The target is coenzyme PQQ synthesis protein D from Sulfuracidifex, or possibly one domain of it.

Target sequence: MDFNEMKERKPSKKGEFLDMAEDGQNFIIKLSDDKVFEVHPVAYYVWSLCDGNTSVETIVDKIEEEIKKEPEGSQSEITKDQLIEPVVTILNELEKASLIMF

The starting design is a 75-residue minibinder: MSEEEFRRRLEEAKRRMRAAIERIRERHGGRLTPEAAVEFLLGYPIPGVPPETPEGIRALALAALRLWVEAARRQ

A model of the two together, with the target as the first chain:
């Protein structure tokens, strides 16, 4: 699904945070007793923004805003348009893993 | 964890992420392709970062995304 297709969708996260993986590798999300996923912090963060009430366009806006609150981020010339591709990539991978629904 | 130690660990994580992005670029023919993005943003381990606080997770994720976009701009 590309940005124009998902832009106004309001994805909902599935599962719950269980724990960090050992030695600080990744995060563990549990979907069911038999379905446990180890996810990268970036994927976990984006997953946590998927509350069923926030459009994908707004999720990108929020990420841009949060980046620019950081000292290095406020000095960066990063734009919303440059964040679209990586965020869309993450959302598609989360949906492929059944960790979100569009 | 003290605020000073948190900051130190975050700066080290950023150094490691910058290096990882360049290694990934090299593995992908000098380009930060969509496949490279999956490898870094969804697969790169971030050891030694403050555990389990919303602040720590957010800081790491925002740094990773920022560093990725900055590196992609320099192609």

The site is largely helical. Target residues V42, Y45, I67, I78, P86 and I90 offer nonpolar surface, bordered by H40 and the acidic E66, E70, E72, E77 and E93. The binder meets it mainly through its second and third helices and the loop between them. All structures and binding effects here come from computation, not experiment.

## Design 1: F40Y+Y44W+P45I

With F40Y+Y44W+P45I included, the binder is predicted to fall far short of the starting design. Binder Y44 makes a backbone hydrogen bond to target H40, which disappears with W44, while Y40 and I45 only graze the target. Removing proline and enlarging its neighbor may reshape the loop.

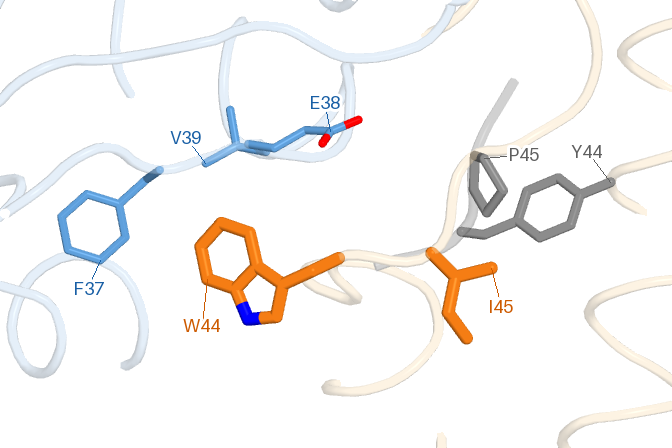
P45I and Y44W near target F37, E38 and V39, with the old binder overlaid on the new pose, old side chains gray, new ones orange and target residues blue. Each close-up shows one of several predicted models, with close polar atoms joined by dashes; the description keeps to bonds found in a majority of the models.

## Design 2: R18Q+A61I+A64L

The takeaway for R18Q+A61I+A64L is that predicted binding deteriorates sharply. No reliable binding pose emerges. In the current lead, binder A61 rests against target V42 and Y45, and A64 skims V42, so larger side chains may hold the third helix off the surface.

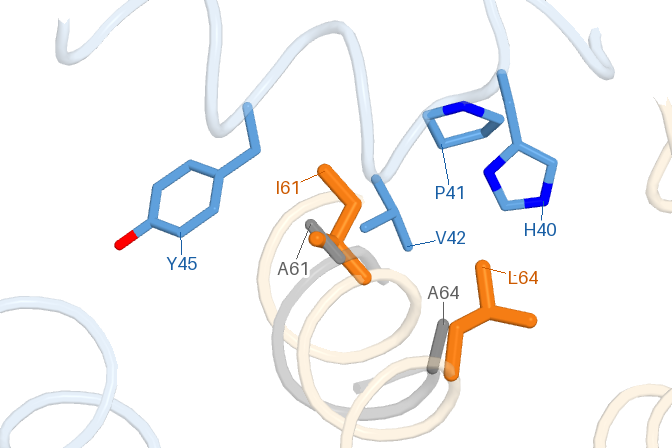
A61I and A64L beside target H40, P41, V42 and Y45.

## Design 3: L41I+L65F

The L41I+L65F variant's predicted affinity sinks far below the current lead's. Binder L65 touches target V42, and F65 additionally reaches V46, I63, P86, V87 and I90. However, I41 trades target P86 for I90, and binder L42 and L62 lose packing. The ring may gain its contacts by displacing its neighbors.

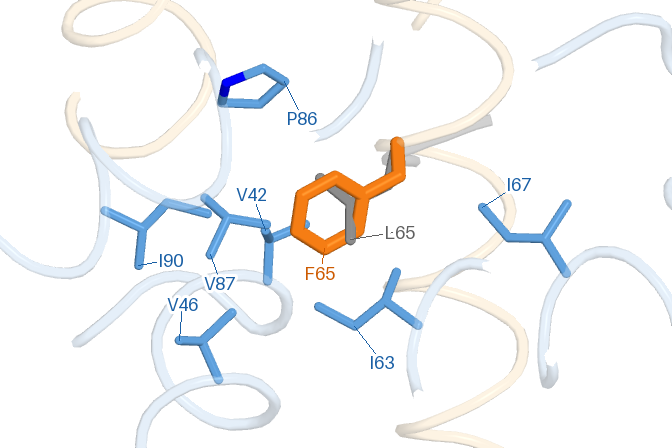
L65F among target V42, V46, I63, P86, V87 and I90.

## Design 4: L42N+R66W

The computed verdict on L42N+R66W is strongly detrimental. Binder L42 packs against target A43, I90 and E93, whereas polar N42 finds no stable contact. W66 lies against target S76 and I78 but cannot reproduce the arginine's salt bridge to E72. Either loss could matter.

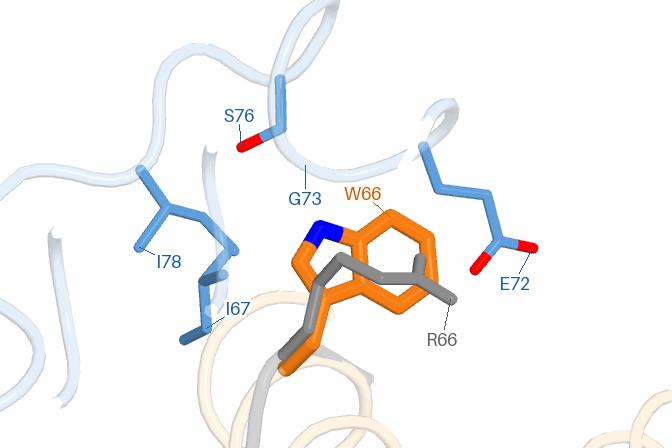
R66W near target I67, E72, S76 and I78.

## Design 5: L42N+Y44I+R66W

Swap in L42N+Y44I+R66W and the binder is predicted to end up much weaker than the current lead. N42 again disengages, and I44 lacks the backbone hydrogen bond to target H40. W66 now hydrogen-bonds to target S76, but adding Y44I does not rescue the previous pair.

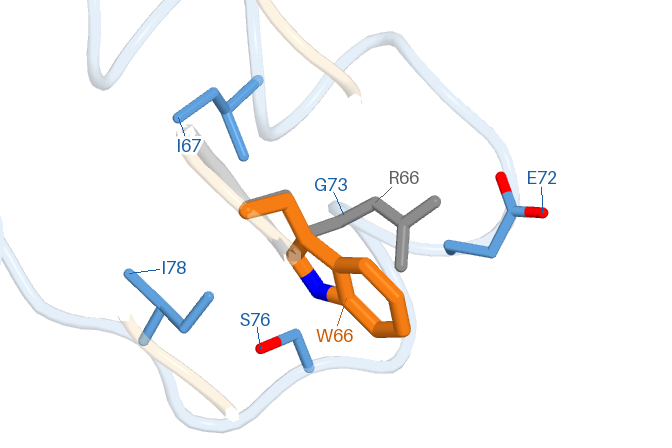
R66W beside target E72, S76 and I78.

## Design 6: L42I+Y44L

As long as it carries L42I+Y44L, the binder is expected to underperform the current lead. I42 keeps target I90 and E93 and gains a backbone hydrogen bond to H40, but loses A43. L44 gives up its own bond to H40, and binder L41 leaves target V42. Even a leucine isomer may fit this patch differently.

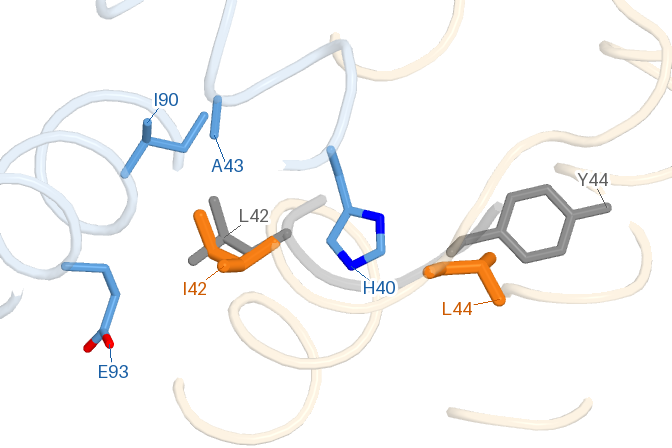
L42I and Y44L near target H40, A43, I90 and E93.

## Design 7: K14E+V69A

For K14E+V69A, the takeaway is that predicted binding improves. A69 retains the valine's contacts with target I78 and Q82, and binder L65 gains target Y45, suggesting that the smaller residue lets the helix settle. E14 replaces a salt bridge to target E72 with a like-charge approach, and binder R66 loses its bridge too, although binder R7 gains one to target E70. Both substitutions enter the current lead.

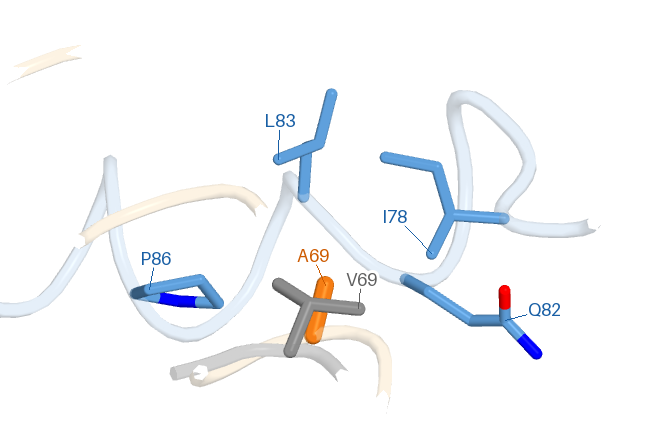
V69A against target I78, Q82, L83 and P86.

## Design 8: P51L+R66E

The affinity of the P51L+R66E variant is predicted to drop well below the current lead's. Neither residue at binder position 51 holds a contact. R66 spans target I67, E72, S76 and I78, while E66 keeps only I67 and a hydrogen bond to S76. A shorter, negative side chain probably suits this acidic edge poorly.

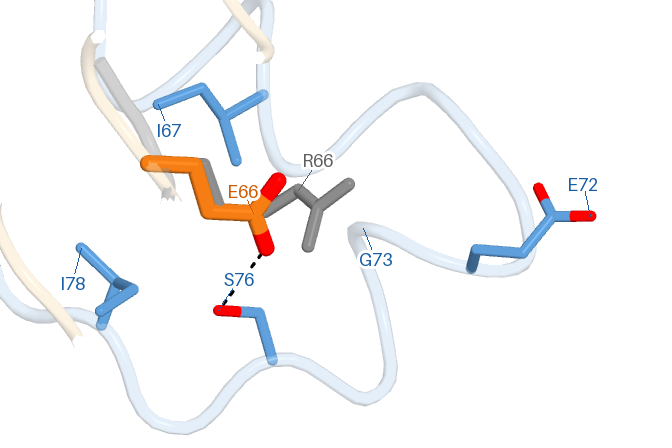
R66E near target I67, E72, S76 and I78.

## Design 9: F40L+L42E+L65M

In the calculation, F40L+L42E+L65M proves highly detrimental. No dependable pose remains to inspect. Glutamate would put a negative charge where binder L42 meets target I90 and E93, a plausible cost that cannot be separated from the other substitutions.

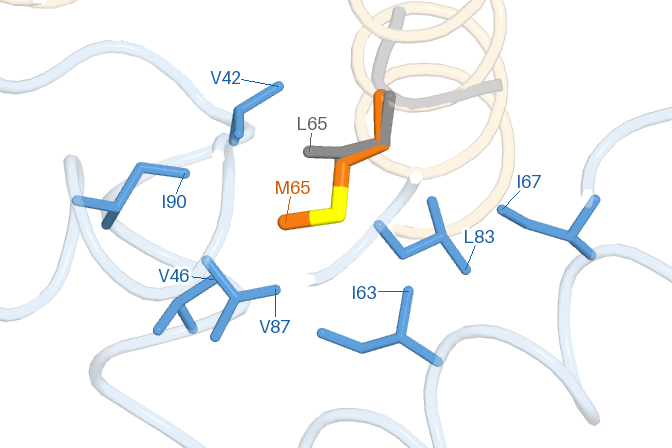
L65M with target V42, V46, I63 and I90.

## Design 10: L65M+A69R

Introduce L65M+A69R and the result is a much weaker predicted binder. Its placement on the target is uncertain. Arginine may be too large for binder A69's place against target I78 and Q82, while methionine may fit target V42 and Y45 less well than leucine.

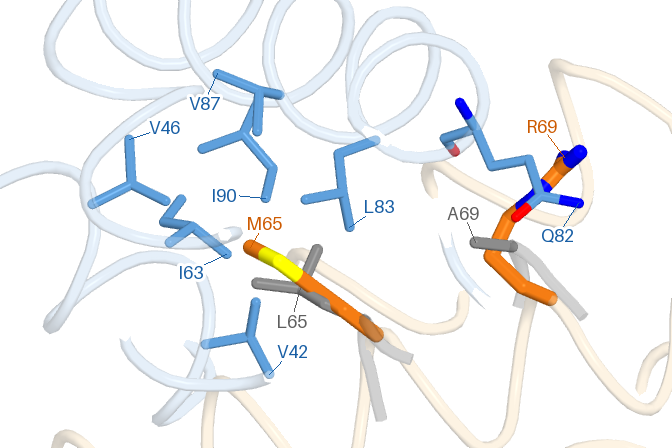
L65M and A69R near target V42, I63, Q82 and L83.

## Design 11: I57V+R66A+A69Q

With I57V+R66A+A69Q, the binder is expected to trail the current lead by a wide margin. V57 keeps target F27 and adds target Y44, and Q69 hydrogen-bonds to target Q82 and the T79 backbone. A66, however, merely brushes target I67. The new bonds may not repay the arginine's lost packing.

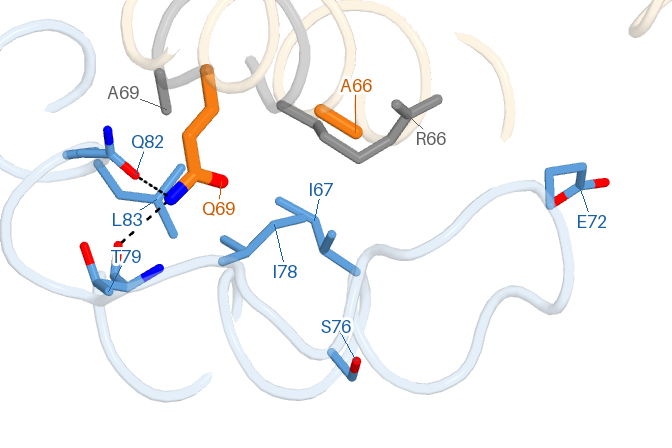
A69Q and R66A near target I67, E72, I78, T79 and Q82.

## Design 12: A59K+L62V

The upshot of A59K+L62V is better predicted binding. V62 preserves the leucine's contacts with target Y45, E66 and I67. K59 only grazes target E70, though its charge complements that region. Binder A69 gains target L83, and R73 hydrogen-bonds to the target's E77 backbone, perhaps reflecting a closer-seated helix. The current lead adopts both substitutions.

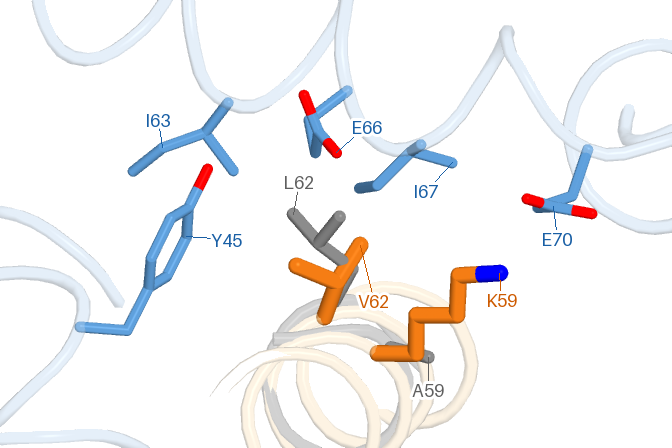
L62V and A59K beside target Y45, E66, I67 and E70.

## Design 13: Y44M+V62I

The Y44M+V62I variant's computed affinity stays about level with the current lead's. M44 keeps the backbone hydrogen bond to target H40, so that bond does not require an aromatic ring. I62 touches the same target residues as valine: Y45, E66 and I67. Neither substitution is retained.

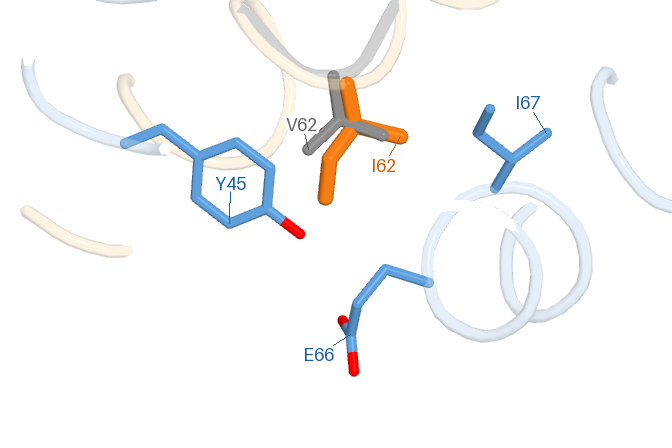
V62I against target Y45, E66 and I67.

## Design 14: P34Q+L42H+R73Y

The modelled verdict on P34Q+L42H+R73Y is markedly detrimental. Binder position 34 remains peripheral, but H42 abandons the leucine's patch around target I90. Y73 keeps target Q82 while losing the arginine's salt bridge and hydrogen bond to E77. Both nonpolar fit and charge pairing appear to suffer.

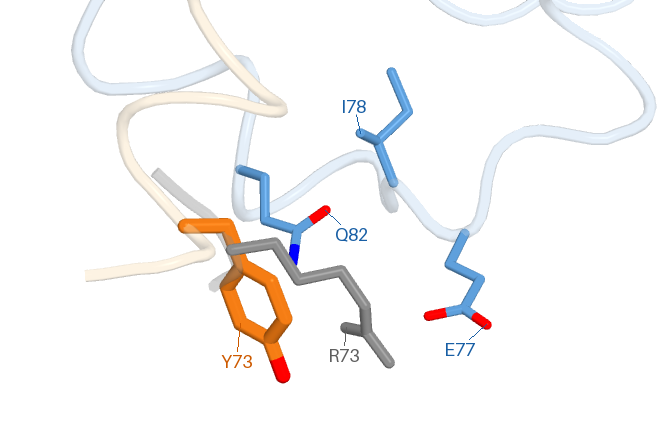
R73Y near target E77, I78 and Q82.

## Design 15: R7K+L41N

Substitute R7K+L41N and the binder becomes much weaker by prediction. K7 loses the salt bridge that R7 now makes to target E72. N41 still touches target V42 and I90 but drops the backbone hydrogen bond to H40, and its amide is probably a poor partner for those nonpolar side chains.

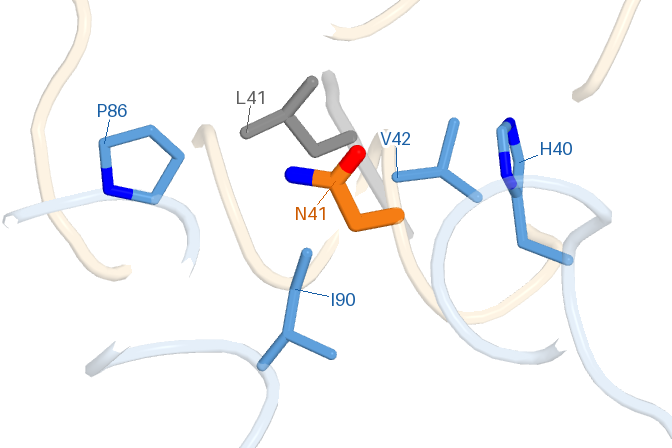
L41N near target H40, V42, P86 and I90.

## Design 16: L42F+A69V

Carrying L42F+A69V, the binder is predicted to lag far behind the current lead. F42 keeps the leucine's partners and adds target L94, yet V69 loses target L83 and binder L65 leaves target Y45. Added bulk may unseat the helices, consistent with the gain when position 69 shrank in design 7.

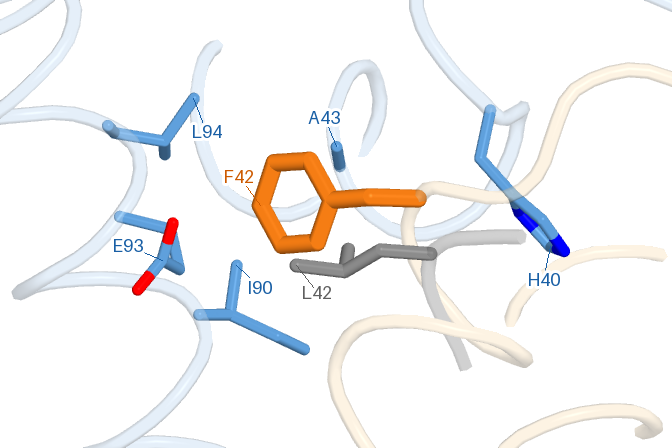
L42F beside target A43, I90, E93 and L94.

## Design 17: A61W+R66N+A69F

The takeaway for A61W+R66N+A69F is a steep decline in predicted binding. The complex has no trustworthy pose. Large rings replace binder alanines lying against target P41 and V42 and against I78, Q82 and L83, so crowding is plausible. N66 also lacks the arginine's reach and charge.

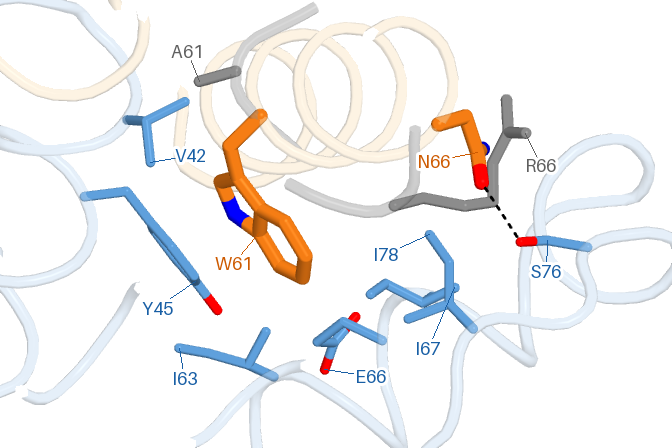
A61W and R66N near target V42, Y45, I67 and I78.

## Design 18: G43I+P47K+I57V

The G43I+P47K+I57V variant's predicted affinity rises above the current lead's. I43 and K47 only brush target H40 and Q25, respectively, and V57 keeps target F27 while losing P41. Binder L41 regains target P86, and P51 reaches target M20. These contacts do not clearly explain the gain, and I57V also appeared in the much weaker design 11. All three substitutions are kept.

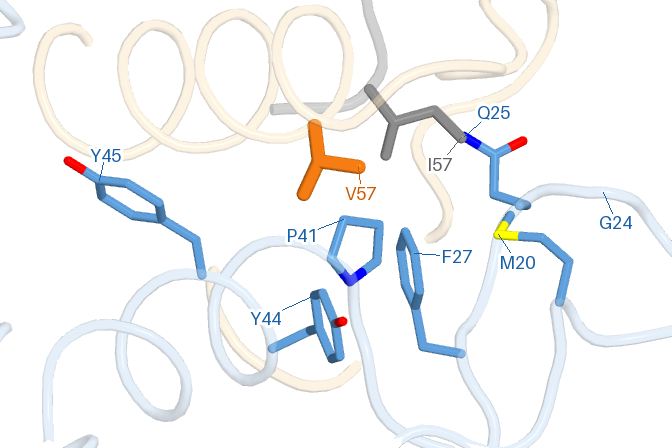
I57V near target M20, F27, P41 and Y44.

## What the target asks of a binder

The best design combines K14E+G43I+P47K+I57V+A59K+L62V+V69A. It is predicted to bind far better than the start, with a confidently modelled interface.

Final sequence: MSEEEFRRRLEEAERRMRAAIERIRERHGGRLTPEAAVEFLLIYPIKGVPPETPEGVRKLAVAALRLWAEAARRQ

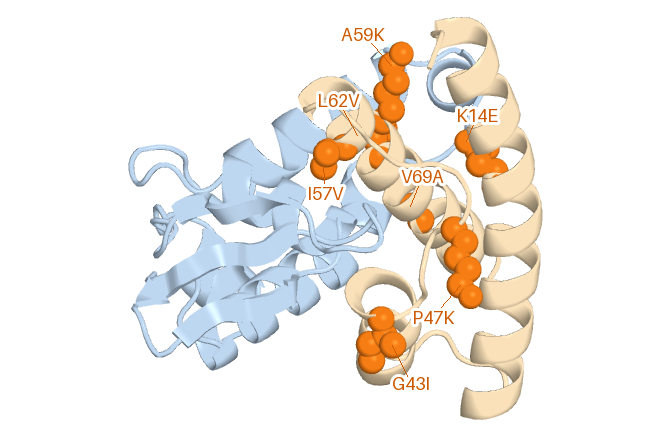
The final complex, with the target pale blue, the binder pale orange and side chains that differ from the start as orange spheres.

Because substitutions came in groups, preferences at single positions are inferences. The predictions favor leucine at binder positions 41, 42 and 65, covering the target surface around V42, A43, Y45 and I90. They favor alanine at binder positions 61 and 69, where the third helix lies close, and a compact branched residue, valine or isoleucine, at 62.

Around this core, they favor binder R66 beside target I67 and E72, and R73 paired with target E77. The binder's backbone hydrogen bonds from positions 41 and 44 to target H40 appear worth preserving.

The changes to avoid, by these predictions, are polar residues at binder positions 41 and 42, added bulk at 61 and 69, aromatic rings at 42 and 65, and replacement of R66. Extra contacts at one position are no guarantee of improvement when its neighbors lose their fit.